Designing a nanobody against an actinomycete DUF2470 domain

The chosen site on this DUF2470 domain-containing protein from Actinomycetes poses a problem of fit. It comprises the end of a helix, a short loop and neighbouring strands, and is rich in glycine, proline and small aliphatic residues, with a few charged groups among them. A binder must cover this nonpolar surface without leaving the backbone amides and carbonyls that it buries short of hydrogen-bond partners. All structures and outcomes described here are computed predictions, and none has been measured.

Target sequence: MTGRPHRTAPDDAGHPSDADPGKPLDADAGQPFDADTVHAVCRHMNADHADDSLLICRTLGGCPDATRARATGLDADGMDFAVAVAGIEVPVRIPFARRISERAEIRQEVVRMYEQACDALGVPPRSAERNSRSRPGLK

Starting nanobody (VHH) sequence: EVQLVESGGGLVQAGGSLRLFCAASGFSVSDGMFAWLRQAPGKRREWVALINALDTTYYADSVKDRFTISRDNAKNTVSLQMNSLKPEDTAIYFCARLMWGDRALWGQGTQVTVSS

Computed backbone of the complex, before any changes:
């Protein structure tokens, strides 16, 4: 698709708030998640799981000194974050263990990434903590 | 003693190349986040390149595709290859090990001057 707009009916008149003419359009062929799903997942991560995002980016994302991580997108192959370190914000991509196609698999992959981050730090994950009491703010 | 020492700066014509080196003493470069920053006369210090703990690299838009940051664990150095240099790249270049809380260990800097 040469020069055309976006993925949700992307030949389309798209919503003005969804337009991003300042970025090159990437072909998103085979992407299983529409923009509304991606936004909802990122919003949920940022509202309710920001500490998990930071832990994931500090470990799997290779940014041990990061102070913030904000989910900015995802596709079938991974999740994207904006990560703050030493006054610099950089994009960080965390690949999924495999290509996914279902919304339920997004949660499964986020849980896997969180558990892998905990393992890398030598701390028990919330679901496997000695008393099953993980971080109170995480649902 | 813990320090970073930059080298490789100098005078170069526009379109030329330089390679900067950052040598670490008293600690290993293998497990840290490192950046190159620069400060031109009358301007704020700005980051230009970063390498994270997994060797993923990031670049400021002004240097993307022209500069390459890399790590050499055997020599305990971080380097910056600068190609297609422009007069706007003239600055003192600093190597930094980034630490949480907006802290960094700095080198003394090396001057790069790009002439027309």
């Amino acid at each position: 698709m040469t020069g055309r707009p976006h993925r949700t009916a992307p030949d389309d008149a798209g919503h003005p708030s969804d337009a991003d003419p300042g970025k090159p359009l990437d072909a998103d062929a085979g992407q299983p998640f529409d923009a509304d799903t991606v936004h909802a997942v990122c919003r949920h991560m940022n509202a309710d799981h920001a500490d998990d995002s930071l832990l994931i980016c500090r470990t799997l994302g290779g940014c041990p000194d990061a102070t913030r991580a904000r989910a900015t997108g995802l596709d079938a192959d991974g999740m994207d974050f904006a990560v703050a370190v030493a006054g610099i914000e950089v994009p960080v991509r965390i690949p999924f263990a495999r290509r996914i196609s279902e919304r339920a698999e997004i949660r499964q992959e986020v849980v896997r990434m969180y558990e892998q981050a905990c393992d890398a730090l030598g701390v028990p994950p919330r679901s496997a903590e000695r008393n099953s009491r993980s971080r109170p703010g995480l649902k | 003693e813990v320090q970073l020492v930059e080298s490789g700066g100098g005078l170069v014509q526009a379109g030329g190349s330089l390679r900067l080196f950052c040598a670490a003493s008293g600690f290993s470069v293998s497990d840290g986040m490192f950046a190159w920053l620069r400060q031109a006369p009358g301007k704020r210090r700005e980051w230009v390149a970063l390498i994270n703990a997994l060797d993923t690299t990031y670049y400021a838009d002004s240097v993307k595709d022209r500069f390459t940051i890399s790590r050499d664990n055997a020599k305990n150095t971080v380097s910056l290859q600068m190609n297609s240099l422009k007069p706007e790249d003239t600055a003192i270049y600093f190597c930094a090990r980034l630490m949480w809380g907006d802290r960094a260990l700095w080198g003394q800097g090396t001057q790069v001057t790009v002439s027309s």

Residues are numbered sequentially along each chain, without an antibody numbering scheme. The starting nanobody meets the target through its three complementarity-determining regions (CDRs) and part of its framework. Each design is made from, and compared with, the best design so far, initially this starting sequence.

1. The first design changes binder Asp102 to Tyr in CDR3. The aspartate rests against target Ala86 and hydrogen-bonds to the backbone of Gly87. The replacement is predicted to weaken binding greatly and is discarded. No reliable binding geometry emerges, so the cause can only be inferred: a bulky ring probably cannot reproduce the bond made by a short carboxylate.

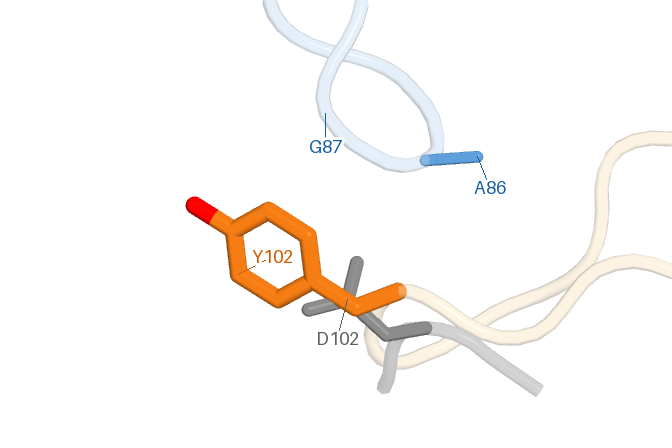
Asp102 to Tyr beside target Ala86 and Gly87, with the old side chain in gray, the new one in orange and target residues in blue. Only one of the repeated predictions is pictured each time, with dashes for its possible hydrogen bonds; a bond that most other predictions lack is treated as absent in the text.

2. At the same position, next to target Ala86 and Gly87, the second design changes binder Asp102 to Thr. Predicted binding is sharply reduced, and aspartate stays. Again the complex cannot be placed with confidence. Threonine is small and polar, so bulk alone seems an insufficient explanation, and the charge or geometry of the carboxylate may matter.

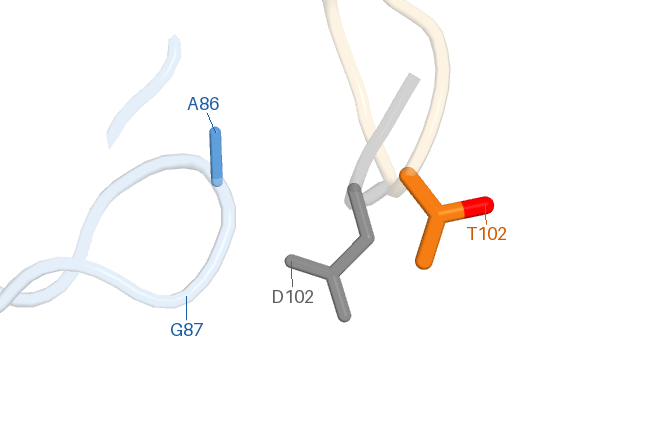
Asp102 to Thr, overlaid on the earlier pose, near target Ala86 and Gly87.

3. In CDR2, binder Tyr58 to Leu alters a residue that lies against target Pro91 and Val92 and hydrogen-bonds to the Pro91 backbone. This is expected to hurt considerably and is not kept. Leucine only grazes Val90 and Pro91, and binder Ala53 loses its packing with Gly62, although binder Asp102 gains a hydrogen bond to Thr67. Leucine probably lacks the reach, flat face and hydroxyl that suit tyrosine to this strand.

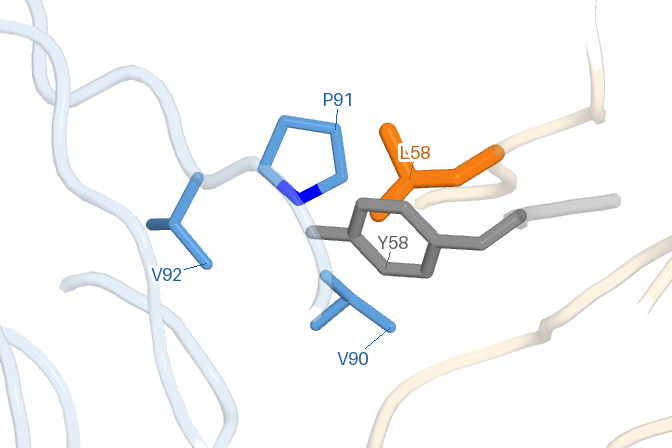
Tyr58 to Leu beside target Val90, Pro91 and Val92.

4. This design combines binder Met33 to Leu in CDR1 with Met99 to Ser in CDR3. Met33 contacts target Cys63, Pro64 and Val85, whereas Met99 only brushes Asp65. The pair is predicted to impair binding, and neither is retained. Leu33 keeps only Cys63, Ser99 remains marginal, and the nanobody shifts, gaining contacts along target Val90 to Arg93 while giving up others at Pro64, Asp65 and Ala86. The shorter reach of leucine is a plausible cause, but the two effects cannot be separated.

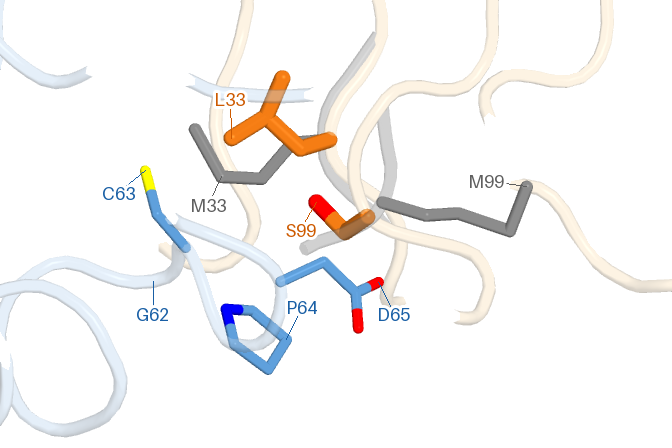
Met33 to Leu and Met99 to Ser near target Gly62 to Asp65, with the old binder overlaid on the new pose.

5. Binder Leu54 to Gly in CDR2 accompanies Asp102 to Ser. The leucine covers target Gly62, and the aspartate engages Ala86 and Gly87. Together they are predicted to weaken binding severely, and both are dropped. The prediction yields no dependable arrangement of the chains. Loss of the carboxylate could suffice, judging from designs 1 and 2, so the cost of glycine at 54 is unknown.

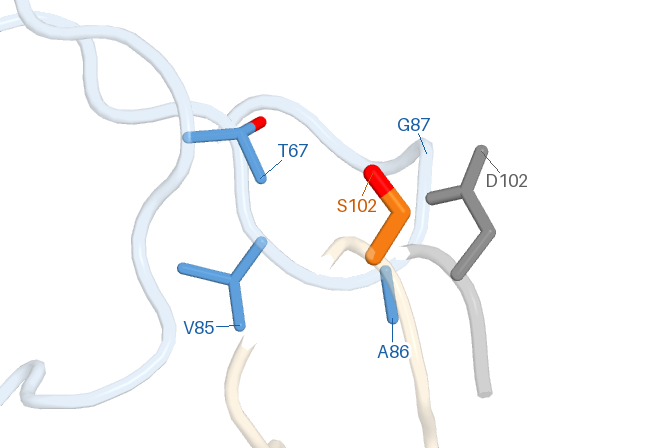
Asp102 to Ser near target Thr67, Val85, Ala86 and Gly87.

6. Next, binder Leu54 to Gln is paired with Leu98 to Gly in CDR3. These leucines contact target Gly62 and the Val85–Ala86 pair, respectively. Predicted binding is greatly reduced, and both leucines stay. With no trustworthy pose to inspect, a reasonable inference is that the interface loses too much nonpolar cover, though either replacement could be responsible.

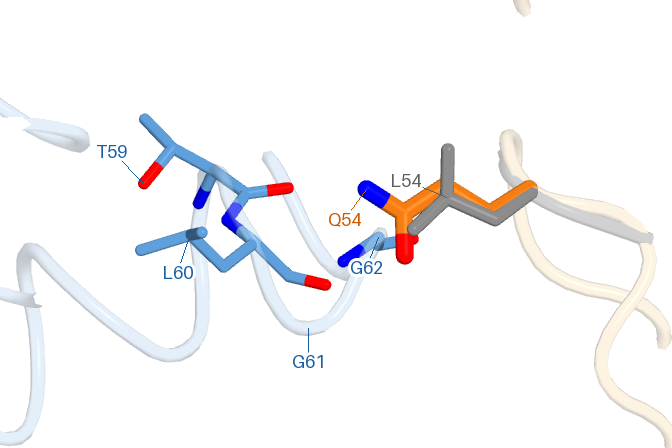
Leu54 to Gln, overlaid on the earlier pose, near target Thr59 to Gly62.

7. Binder Met33 to Ile is the only change here, at the side chain that spans target Cys63, Pro64 and Val85. It is expected to hurt, and methionine is retained. Isoleucine still meets Cys63 and Pro64 but no longer Val85. As with leucine, a branched side chain seems unable to bridge loop and strand as the longer, flexible methionine does.

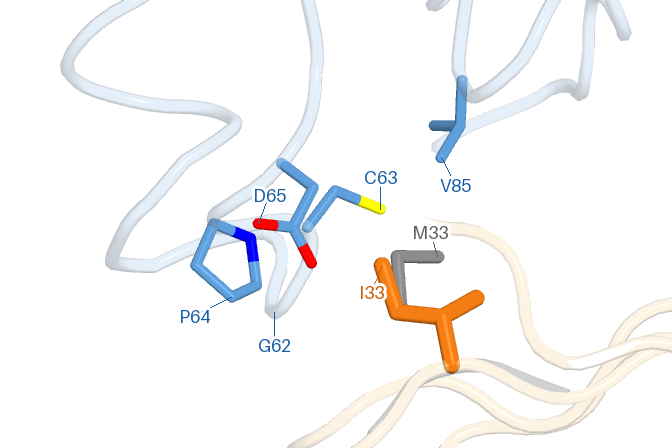
Met33 to Ile near target Cys63, Pro64 and Val85, with the old binder overlaid on the new pose.

8. Binder Leu50 to Phe changes a CDR2 residue that has no consistent contact with the target. The replacement is predicted to strengthen binding and gives the best design so far. The ring reaches target Cys63 and Val90. Around it, binder Met33 adds a contact with Asp65, framework Leu37 meets Ile88, and framework Trp47 hydrogen-bonds to the Glu89 backbone. Phenylalanine probably fills a nonpolar gap between loop and strand, helping its neighbours to settle.

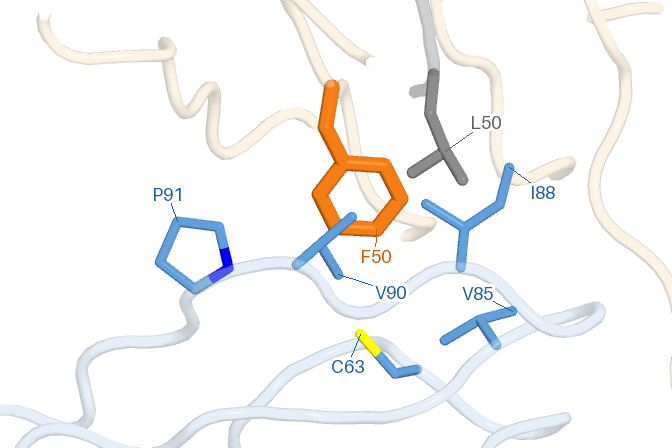
Leu50 to Phe among target Cys63, Val85, Ile88, Val90 and Pro91.

9. With Phe50 in place, this design changes binder Met99 to Phe. The methionine makes only glancing contact with target Asp65 and Ala86. Predicted binding is reduced, so the replacement is set aside. Phenylalanine touches the same residues just as lightly, and the contacts do not explain the loss.

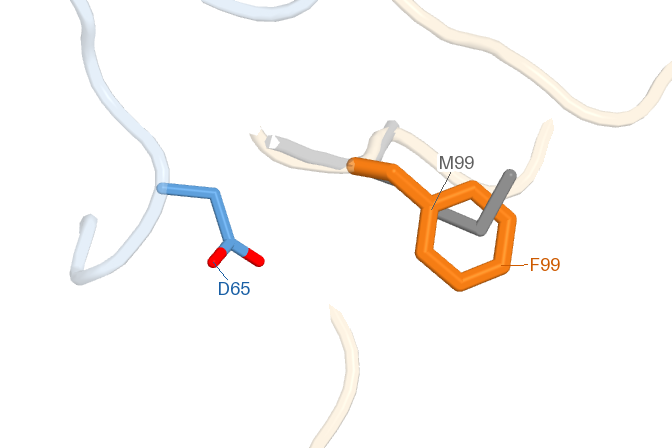
Met99 to Phe near target Asp65, with the old binder overlaid on the new pose.

10. Binder Tyr58 to Pro concerns a side chain that now lies along target Pro91 and Val92 and hydrogen-bonds to the Arg93 backbone. It is predicted to impair binding and is not adopted. Proline retains only Pro91, and the bond from binder Trp47 to Glu89 also disappears. As in design 3, a smaller residue without a hydroxyl appears to hold this strand less well.

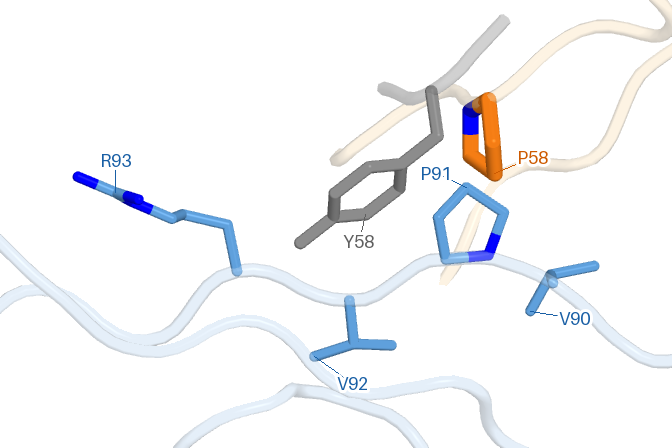
Tyr58 to Pro beside target Val90 to Arg93.

11. In this design the change is binder Met33 to Val, where methionine now touches target Cys63, Pro64, Asp65 and Val85. The replacement is expected to hurt greatly, and Met33 remains. Valine makes only faint contact with Gly62 and Cys63, and a new contact between binder Leu98 and Ile88 does not compensate. The shortest side chain tried here keeps the least contact, supporting the inference that reach matters.

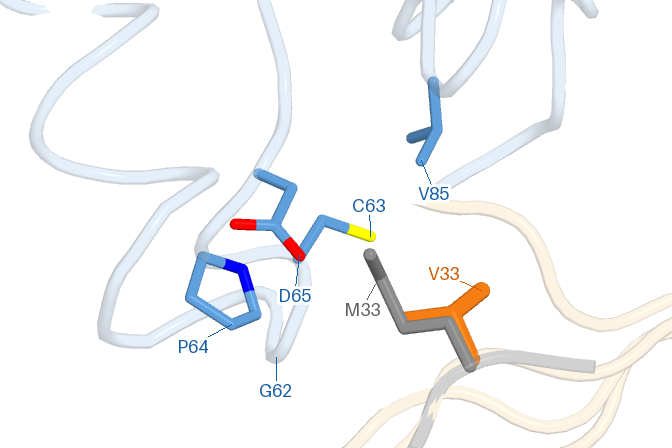
Met33 to Val near target Gly62 to Asp65 and Val85.

12. Binder Asn52 to Ser alters a CDR2 residue that hydrogen-bonds to the backbone of target Gly61 and rests against Gly62. Predicted binding is essentially unchanged, and asparagine is kept. Serine preserves the Gly62 contact without the hydrogen bond. That bond therefore seems to contribute little, perhaps because water can satisfy the same backbone group.

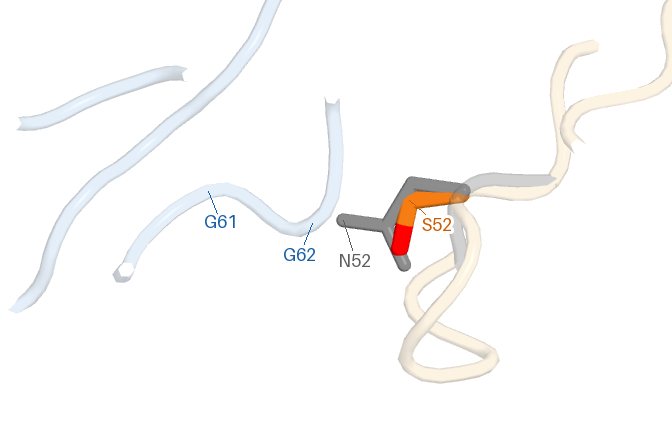
Asn52 to Ser beside target Gly61 and Gly62, with the old binder overlaid on the new pose.

13. In CDR3, binder Trp100 to Pro changes a residue that lies against target Asp65. This is predicted to improve binding, and Pro100 joins Phe50 in the best design so far. Proline also contacts Asp65, so the contacts alone do not account for the gain. The large indole appears dispensable, and proline may restrict the loop to a favourable shape.

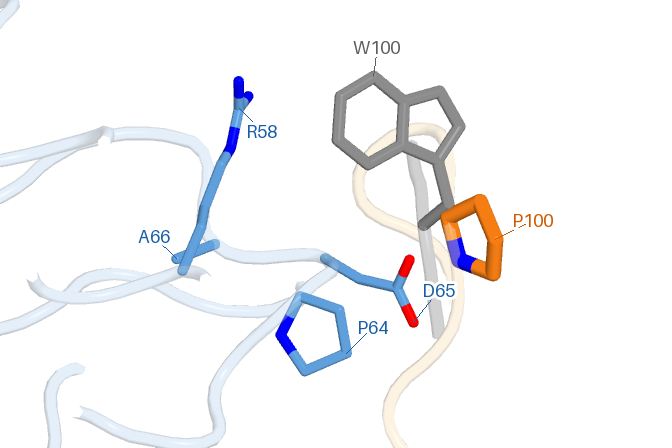
Trp100 to Pro near target Arg58, Pro64, Asp65 and Ala66.

14. Binder Gly32 to Glu in CDR1 is combined with Met99 to Gly. Gly32 has no lasting target contact, and Met99 skims target Asp65 and Ala86. Predicted binding is improved, and both replacements enter the best design so far. Glu32 also lacks steady contact and Gly99 stays peripheral, but the backbone of binder Gly101 now hydrogen-bonds to Asp65. Meanwhile binder Pro100 loses its packing with Asp65, and Asp102 gives up its close contact with Ala86 and its bond to Gly87. Glycine may let CDR3 rearrange, although neither replacement can be credited alone.

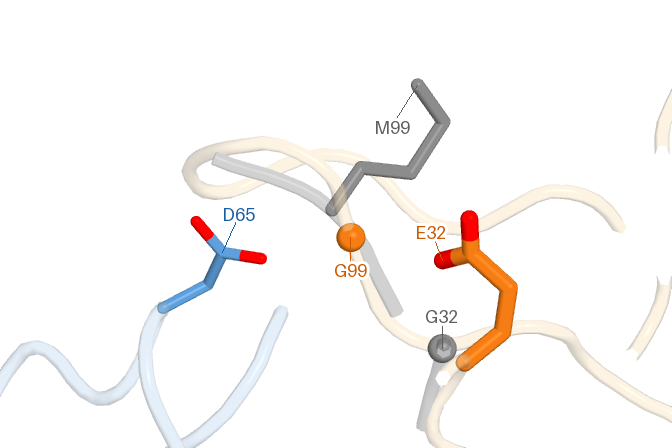
Met99 to Gly and Gly32 to Glu, with target Asp65.

15. This design changes binder Gly99 to Ile and Asp102 to Tyr. Gly99 lightly touches target Asp65 and Ala86, and Asp102 now only skirts Thr67 and Ala86. The combination is predicted to weaken binding greatly and is discarded. Both new residues merely brush Asp65, and the hydrogen bond from binder Gly101 is lost. Added bulk may distort CDR3, or Asp102 may still matter for reasons its contacts do not reveal.

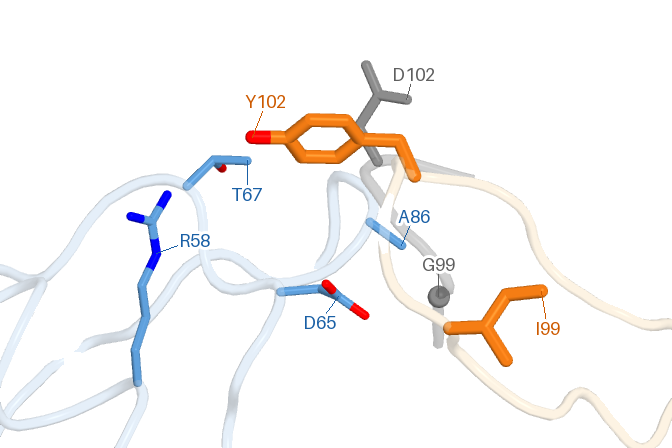
Gly99 to Ile and Asp102 to Tyr near target Arg58, Asp65, Thr67 and Ala86.

16. In CDR2, binder Ala53 to Thr is paired with Leu54 to Ile. Ala53 touches target Pro64 and forms a backbone-to-backbone hydrogen bond with Gly62, which Leu54 also contacts. Predicted binding is about the same, and the pair is not carried forward. Thr53 keeps the interactions of alanine and adds packing and a further hydrogen bond at Gly62, while Ile54 substitutes for leucine there. The added bond may only repay the cost of displacing water, or the two replacements may offset each other.

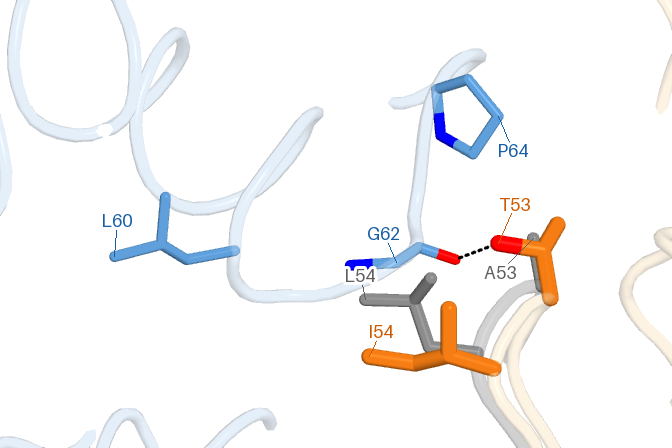
Ala53 to Thr and Leu54 to Ile near target Leu60, Gly62 and Pro64, with the old binder overlaid on the new pose.

The best design overall is design 14, which carries Gly32 to Glu, Leu50 to Phe, Met99 to Gly and Trp100 to Pro. It is predicted to bind much more strongly than the starting nanobody, and its interface is modelled with confidence.

Final sequence: EVQLVESGGGLVQAGGSLRLFCAASGFSVSDEMFAWLRQAPGKRREWVAFINALDTTYYADSVKDRFTISRDNAKNTVSLQMNSLKPEDTAIYFCARLGPGDRALWGQGTQVTVSS

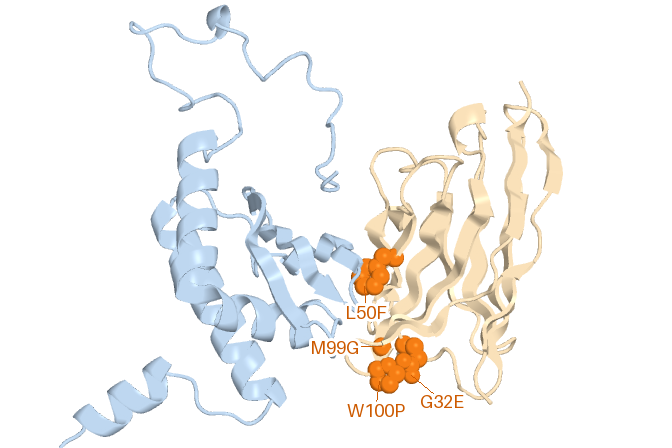
The final complex, with the target in pale blue, the binder in pale orange and side chains that differ from the start as orange spheres.

For this target, the predictions favour a nonpolar centre surrounded by hydrogen bonds to the target backbone. Binder position 33 is best served by a long, flexible methionine reaching from target Cys63 and Pro64 to Val85, position 50 by an aromatic ring against Cys63 and Val90, and position 58 by tyrosine along Pro91 to Arg93. Binder Leu98 covers Val85 and Ala86, while framework Leu37, Trp47 and Trp106 extend the interface over Ile88 to Pro91. Beside target Gly62, CDR2 tolerates modest variation, with a small polar residue at 52 and, in the better-ranked designs, a branched aliphatic one at 54.

In CDR3, the predictions favour proline at 100 and, together with Glu32, glycine at 99, an arrangement in which the Gly101 backbone bonds to target Asp65. They argue against branched side chains at 33, leucine or proline at 58, and phenylalanine at 99. Asp102 is also best retained, since every design that replaces it has much weaker predicted binding, even though its direct contacts in the final complex are slight.